Student: The target is an ascorbate-specific PTS system EIIA component from Solobacterium, possibly a single domain of it.

Target sequence: MEELIQKKNIEVNIDVDNWEDAIKSVGNLLMNSKQIEDGYVNSMINSVKELGPYIVLSQGFALAHAAPNTETVHKPSLAIVTLKKPVKFGSPNDPVKVLMCLACMDKATHLDLLSKAAKKLMQENFVENAAKCKTVDELYHVIND

Starting binder: MSEFLKKFVDKALEMLDEKGKDVITAEEAKEVFIEVVKENNNVEFGSLSKRKQEIVIATGYSGYVEDVAEELKKRRANQ

Structure prediction before any mutation:
């Protein structure tokens, strides 16, 4: 049995008003578990500002990430949150209610984690099933089963 | 993967040159990515549902957008 996202990197019903605070919230899970530094969170936000809302991959779902970085990322990691109030990134797939975060130190791992996240997203009703979870334990099973 | 990345970068640069631009937008990059996928005659991609095709496109773009930006900077610096 493979664990895609550790329970400590999962949170439900985060209350934020905008996409920057949403990215900070999911990034804080990885910072609190010592997997990234705040510079990586800043890099994720700056990438969206510079390149547009490319991280919104499907209706209601975004995967926050930035270029692989060995200074600000200590371990390959994923985190996921659901948002109490959906937020707009400026994408045709807005508003976002499920937000994942990806951090890694090299390109091959970056593409591998993106592929794994995409496979979960391809599961029928994944976004709806994740968004309706009321507890961390429920979301843990949606993402890892 | 490096061959796919090269094709993607070359197409993006070609499109930017035609438009007289130095910065690619997210929508332009998606268009270029779709074109490269079609040129490689990817039957597996063509058999996916529309929803799954959109996920593949968005994921692919998301994985390569920073590489395109970096390669453009390199090419402009060398001229």
């Amino acid at each position: 049995m493979e664990e895609l996202i550790q329970k400590k990197n999962i949170e439900v019903n985060i209350d934020v008003d905008n996409w920057e605070d949403a990215i900070k919230s999911v990034g804080n899970l990885l910072m609190n578990s010592k997997q990234i530094e705040d510079g990586y969170v800043n890099s994720m936000i700056n990438s969206v500002k510079e390149l547009g809302p490319y991280i919104v991959l499907s209706q209601g779902f975004a995967l926050a990430h930035a270029a692989p970085n060995t200074e600000t990322v200590h371990k390959p990691s994923l985190a996921i949150v659901t948002l109490k109030k959906p937020v707009k990134f400026g994408s045709p797939n807005d508003p976002v209610k499920v937000l994942m975060c990806l951090a890694c130190m090299d390109k091959a791992t970056h593409l591998d984690l993106l592929s794994k996240a995409a496979k979960k997203l391809m599961q029928e009703n994944f976004v709806e099933n994740a968004a309706k979870c009321k507890t961390v334990d429920e979301l843990y099973h949606v993402i890892n089963d | 993967m490096s061959e796919f990345l090269k094709k993607f970068v070359d197409k993006a640069l070609e499109m930017l040159d035609e438009k007289g631009k130095d910065v690619i937008t997210a929508e332009e990059a998606k268009e270029v990515f779709i074109e490269v996928v079609k040129e490689n005659n990817n039957v597996e991609f063509g058999s996916l549902s529309k929803r799954k095709q959109e996920i593949v496109i968005a994921t692919g773009y998301s994985g390569y957008v920073e590489d395109v930006a970096e390669e453009l900077k390199k090419r402009r610096a060398n001229q």

Tutor: All structures and effects on binding here are model predictions, with nothing measured.

Student: The first mutant changes the binder's alanine 58 to asparagine and valine 65 to phenylalanine. In its fourth helix, Ala58 rests on target Leu57, and Val65 on target Leu51 and Tyr54. What happens?

Tutor: It ranks about the same, so the starting design stays. Asn58 adds a hydrogen bond to the backbone of target Leu57, and binder Glu54 gains one to target Asn93. However, Phe65 loses target Tyr54, and binder Ser62 loses its side-chain bond to target His65. Gains and losses may cancel.

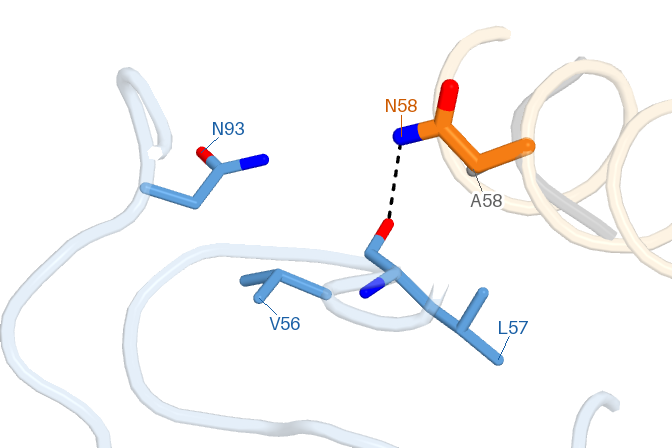
Alanine 58 to asparagine near target Val56, Leu57 and Asn93, with the old side chain gray, the new one orange and target residues blue. The close-ups each come from a single predicted structure, whose polar contacts are dashed; the text goes by what most predictions agree on, which may be fewer bonds.

Student: What about threonine 59 to tyrosine? Thr59 lies against target Leu114 and Ala118.

Tutor: Predicted binding is weaker, and the mutant has no dependable placement on the target. A large aromatic ring probably cannot fit where the compact threonine meets the target's helix.

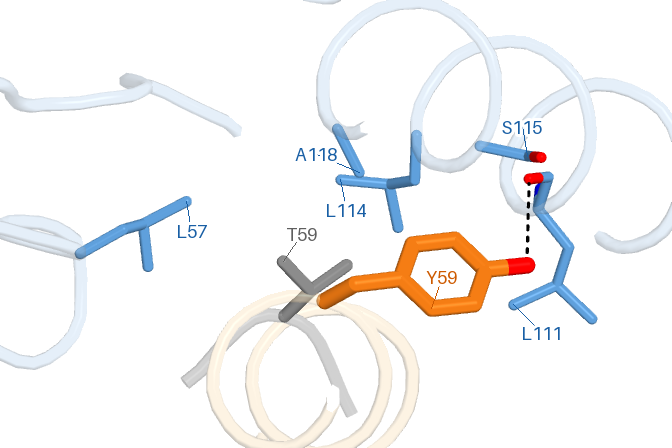
Threonine 59 to tyrosine, with target Leu111, Leu114, Ser115 and Ala118.

Student: And leucine 48 to methionine with valine 56 to alanine? Leu48, in a loop, has no lasting target contact, while Val56 grazes target Met122.

Tutor: This ranks higher and becomes the best design so far. Met48 stays clear of the target and Ala56 still only grazes it, so contacts don't explain the gain. Alanine favors helices more than valine does, which might steady the fourth helix, but either substitution could be responsible.

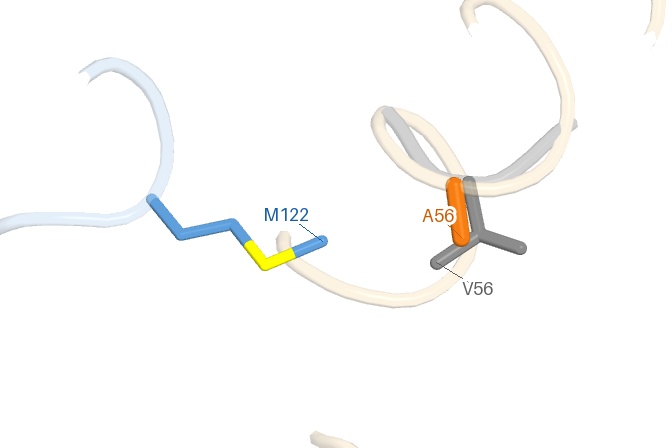
Valine 56 to alanine beside target Met122.

Student: Next come arginine 51 to lysine, alanine 58 to serine, valine 65 to lysine and glutamate 66 to serine. Arg51 hydrogen-bonds to the target backbone at Leu121, Met122 and Gln123. Ala58 and Val65 cover target Leu57, Leu51 and Tyr54, and Glu66 bonds to target Tyr54 and the backbone of Ala67.

Tutor: The mutant ranks far lower, with its position on the target uncertain. Lysine cannot reproduce arginine's spread of hydrogen bonds, and Lys65 would bring charge to a hydrophobic patch. Both are plausible causes, though no substitution is isolated.

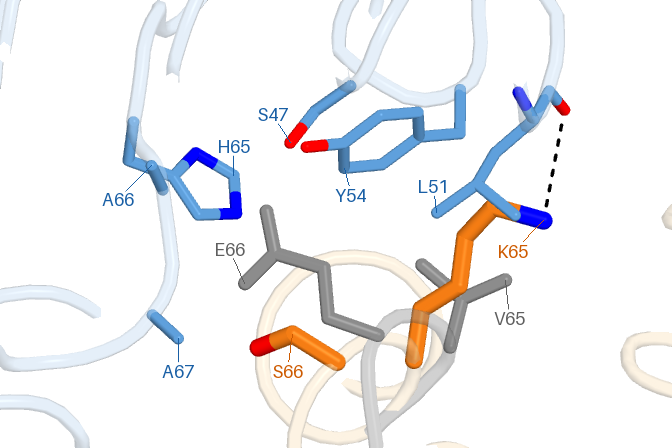
Glutamate 66 to serine and valine 65 to lysine, with target Ser47, Leu51, Tyr54, His65, Ala66 and Ala67.

Student: How does serine 62 to alanine fare? Ser62 bonds to target His65 through both backbone and side chain.

Tutor: Predicted binding is essentially unchanged, and serine stays. Ala62 keeps the backbone bond and leans on target Tyr54, suggesting that the hydroxyl is dispensable.

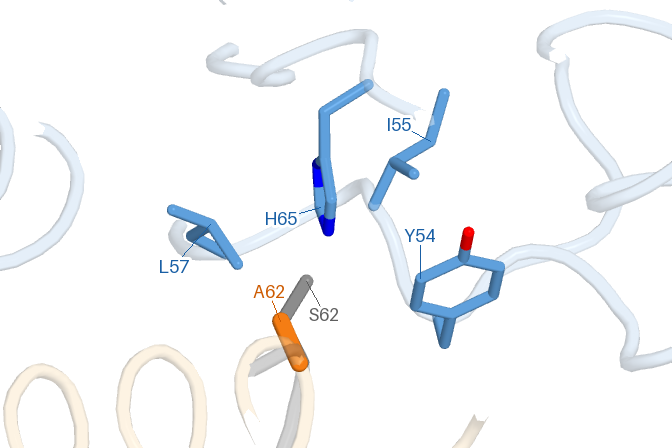
Serine 62 to alanine among target Tyr54, Ile55, Leu57 and His65.

Student: And glutamate 27 to alanine? Glu27, in the second helix, makes no consistent target contact.

Tutor: It ranks level with the best design so far and is not kept. Ala27 doesn't engage the target either, so this charge seems to matter little here.

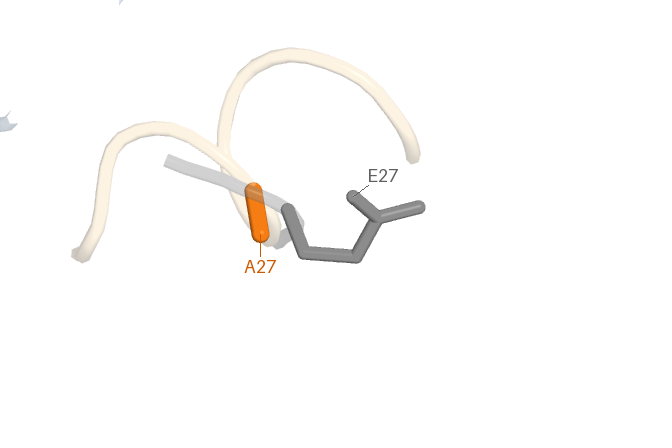
Glutamate 27 to alanine, with no target residue close enough to draw.

Student: Now lysine 52 to glutamate, isoleucine 55 to arginine, threonine 59 to glycine and serine 62 to aspartate. Lys52 touches target Met122, and Ile55 nestles among target Ala118, Leu121 and Met122. Thr59 meets target Leu114 and Ala118, and Ser62 bonds to target His65.

Tutor: This is expected to be a much weaker binder, and no trustworthy binding arrangement emerges. Arg55 would push charge into a nonpolar surface, while Gly59 would remove packing and loosen the helix. The other substitutions may contribute too.

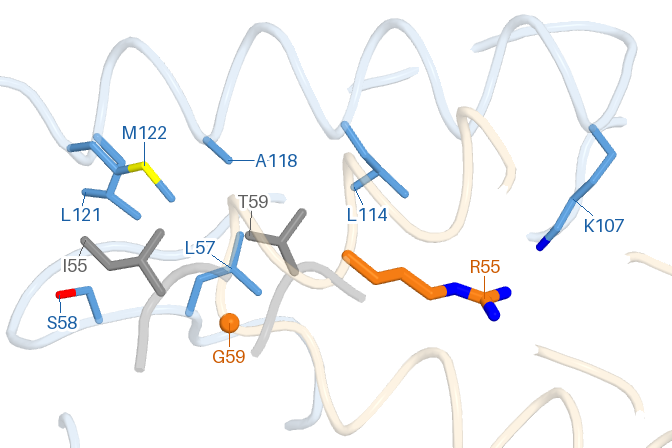
Isoleucine 55 to arginine and threonine 59 to glycine, laid onto the earlier design's pose, with target Leu114, Ala118, Leu121 and Met122.

Student: What of alanine 26 to phenylalanine, serine 62 to alanine, glutamate 66 to lysine and aspartate 67 to glutamate? Ala26 just brushes target Leu51. Ser62 bonds to target His65, Glu66 to target Tyr54 and Ala67, and Asp67 forms a salt bridge with target Lys107.

Tutor: The ranking hardly moves, and none is adopted. Phe26 reaches target Tyr54, binder Ile55 picks up target Ser58, and Glu67 preserves the salt bridge. Ala62 retains only its backbone bond, and Lys66 merely skims target Ala67. New packing may offset the lost hydrogen bonds.

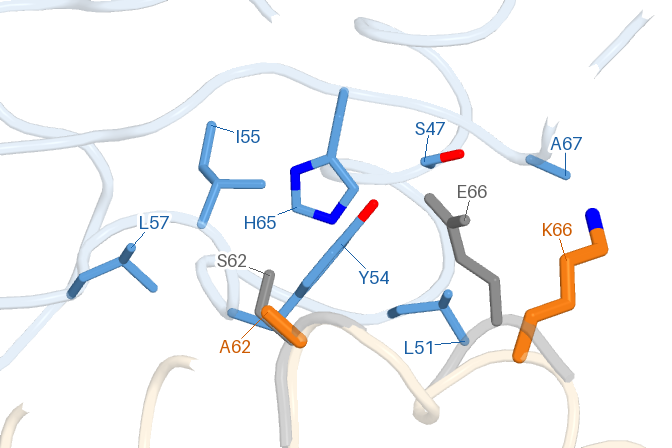
Serine 62 to alanine and glutamate 66 to lysine, with target Tyr54, His65 and Ala67.

Student: Then alanine 26 to valine, lysine 30 to glutamate, glutamate 54 to lysine and isoleucine 57 to valine? Ala26 brushes target Leu51 and Glu54 brushes target Leu57, while Lys30 and Ile57 have no regular target contact.

Tutor: Predicted binding is stronger, and all four carry forward. Val26 settles against the target loop at Gly52, Pro53 and Tyr54, while the other three make little or no contact. Binder Glu27, Ile55 and Ser62 now touch target Pro92, Ser58 and Tyr54, respectively. In exchange, Ile55 leaves target Ala118, and the side chains of binder Ser62 and Glu66 lose their bonds to target His65 and Tyr54. Valine's nonpolar fit against the loop is a plausible reason for the gain, but it is never tested alone.

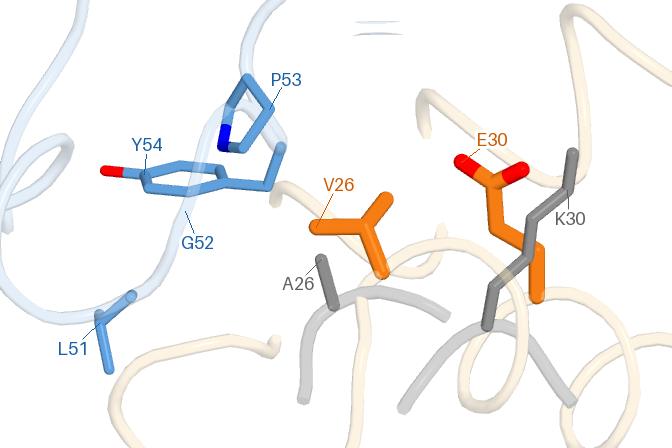
Alanine 26 to valine and lysine 30 to glutamate, with target Leu51, Gly52, Pro53 and Tyr54.

Student: What about aspartate 22 to glutamate with asparagine 40 to leucine? Neither Asp22, in a loop, nor Asn40, in the second helix, steadily touches the target.

Tutor: The mutant ranks about equally and is set aside. Both new residues remain off the interface, and binder Ile55 loses target Ser58 at no apparent cost.

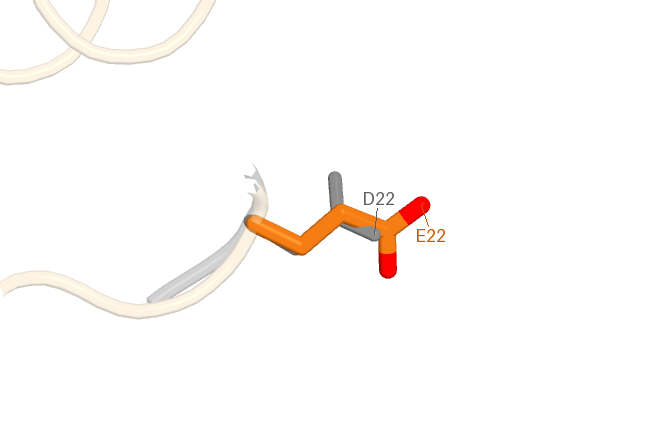
Aspartate 22 to glutamate, with no target residue within drawing range.

Student: And isoleucine 34 to leucine? Ile34, also in the second helix, has no stable target contact.

Tutor: It is expected to be a stronger binder and takes over as the best design so far. Leu34 doesn't engage the target, but binder Tyr64 now lies against target Leu111, while Ser62 loses its backbone bond to target His65. The effect looks indirect, perhaps an adjustment in how the binder's helices sit together.

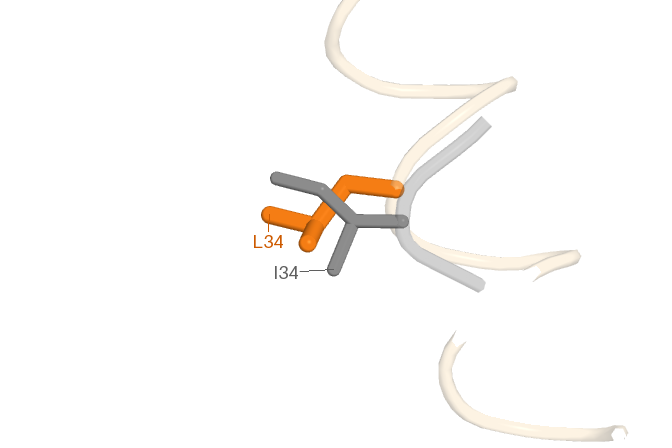
Isoleucine 34 to leucine, with no target residue near enough to show.

Student: How about aspartate 67 to glutamate on its own? Asp67 pairs with target Lys107.

Tutor: That ranks higher and is kept. Glu67 makes the same salt bridge, so no new contact explains the gain. Its longer side chain may reach the lysine more comfortably, and glutamate suits helices better. Its earlier companions may have masked this benefit, though the surrounding design has also changed.

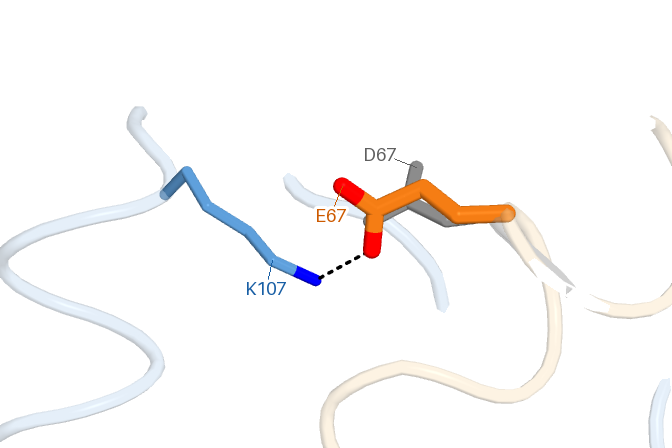
Aspartate 67 to glutamate beside target Lys107.

Student: Suppose we combine isoleucine 55 to leucine, serine 62 to threonine, glutamate 66 to isoleucine and glutamate 67 to alanine. Ile55 contacts target Ser58, Leu121 and Met122, and Ser62 contacts target Tyr54. Glu66 bonds to the backbone of target Ala67, and Glu67 pairs with target Lys107.

Tutor: Predicted binding is far weaker, and the mutant cannot be placed reliably. Ala67 cannot form the salt bridge, Ile66 cannot hydrogen-bond through its side chain, and the altered branching at 55 and 62 may fit poorly. Their shares of the loss can't be separated.

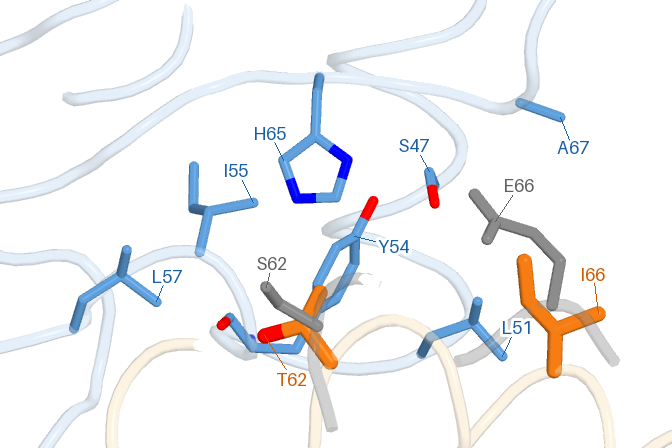
Glutamate 66 to isoleucine and serine 62 to threonine, laid onto the earlier design's pose, with target Tyr54, His65 and Ala67.

Student: And isoleucine 55 to lysine with alanine 56 to glycine? Ile55 sits against target Ser58, Leu121 and Met122, and Ala56 is at the edge of target Met122.

Tutor: It ranks far lower, without a convincing docked structure. As with arginine earlier, charge at 55 probably clashes with the hydrophobic patch. Both of those mutants also put glycine into this helix, however, so charge alone can't be blamed.

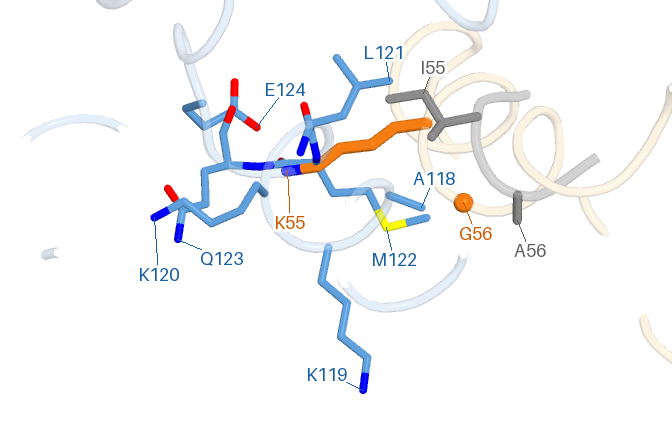
Isoleucine 55 to lysine and alanine 56 to glycine, laid onto the earlier design's pose, with target Ala118, Leu121 and Met122.

Student: What does valine 43 to proline do? Val43, in the third helix, makes no persistent target contact.

Tutor: Predicted binding stays much the same, and valine is retained. Pro43 is also off the interface. Proline often disrupts helices, but this spot appears to tolerate it.

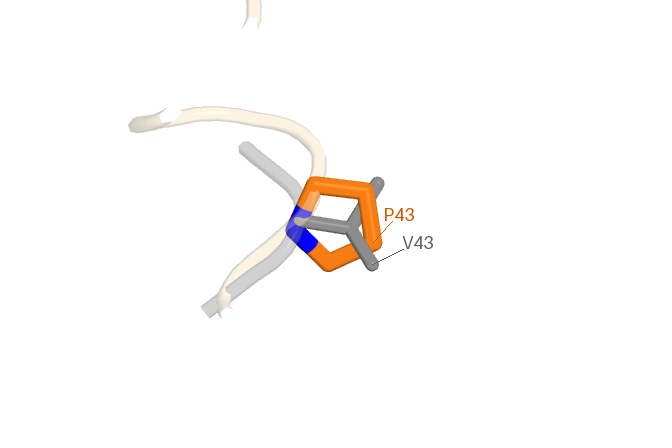
Valine 43 to proline, with no target residue close enough to appear.

Student: And glutamate 66 to arginine? Glu66 touches target Ala67 and bonds to its backbone.

Tutor: It ranks about the same, so glutamate stays. Arg66 hydrogen-bonds to target Ser47, Tyr54 and the backbone of His65, and rests on target Ala66 and Ala67. Binder Ser62 trades target Tyr54 for a bond to His65. The extra bonds may only repay the cost of immobilizing arginine and stripping away its water.

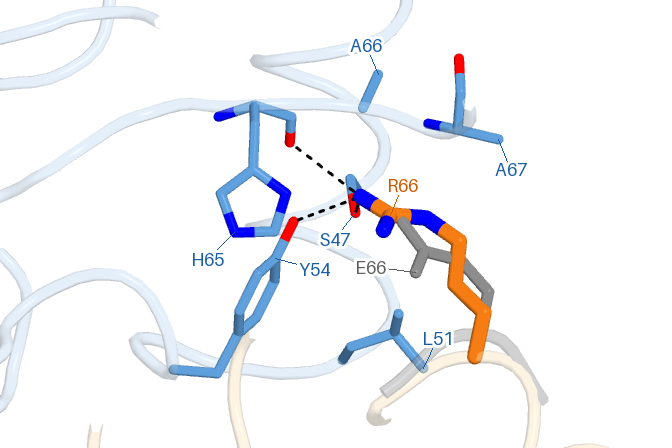
Glutamate 66 to arginine among target Ser47, Leu51, Tyr54, His65, Ala66 and Ala67.

Student: Which design comes out best overall?

Tutor: The one completed by aspartate 67 to glutamate, which also carries Val26, Glu30, Leu34, Met48, Lys54, Ala56 and Val57. It ranks far higher than the start, with a confidently predicted interface.

Final sequence: MSEFLKKFVDKALEMLDEKGKDVITVEEAEEVFLEVVKENNNVEFGSMSKRKQKIAVATGYSGYVEEVAEELKKRRANQ

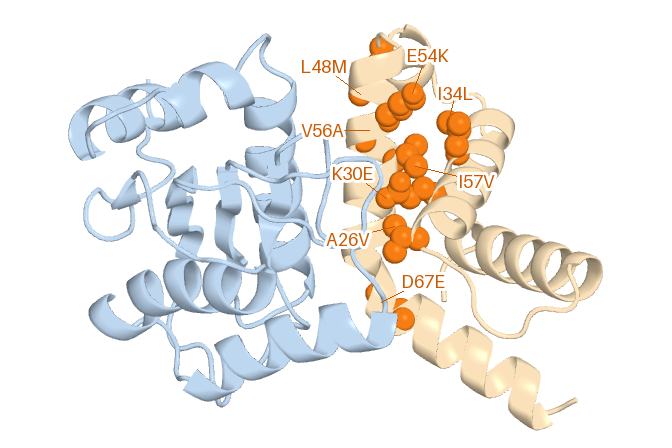
The final complex, with the target pale blue, the binder pale orange and side chains that differ from the start as orange spheres.

Student: So what does this target want from a binder?

Tutor: The predictions favor a helix with a largely nonpolar face and polar anchors at its ends. At one end, binder Arg51 bonds to the target backbone from Leu121 to Gln123 and pairs with target Glu124. At the other, an acid at binder position 67, preferably glutamate, pairs with target Lys107.

Between them, the favored designs keep hydrophobic Ile55 against target Leu121 and Met122, compact Thr59 against target Leu114 and Ala118, and Ala58 on target Leu57. Binder Tyr61, a small residue at 62, Val65 and, from the second helix, Val26 gather around target Tyr54, while binder Tyr64 covers target Leu111. Position 66 accepts long polar side chains of either charge.

The predictions argue against a bulky ring at 59 and, less certainly because those substitutions come in groups, against charge at 55 or 65, new glycines in this helix and removal of either anchor. Extra hydrogen bonds do not necessarily raise predicted affinity, whereas a conservative substitution off the interface, like leucine at 34, can.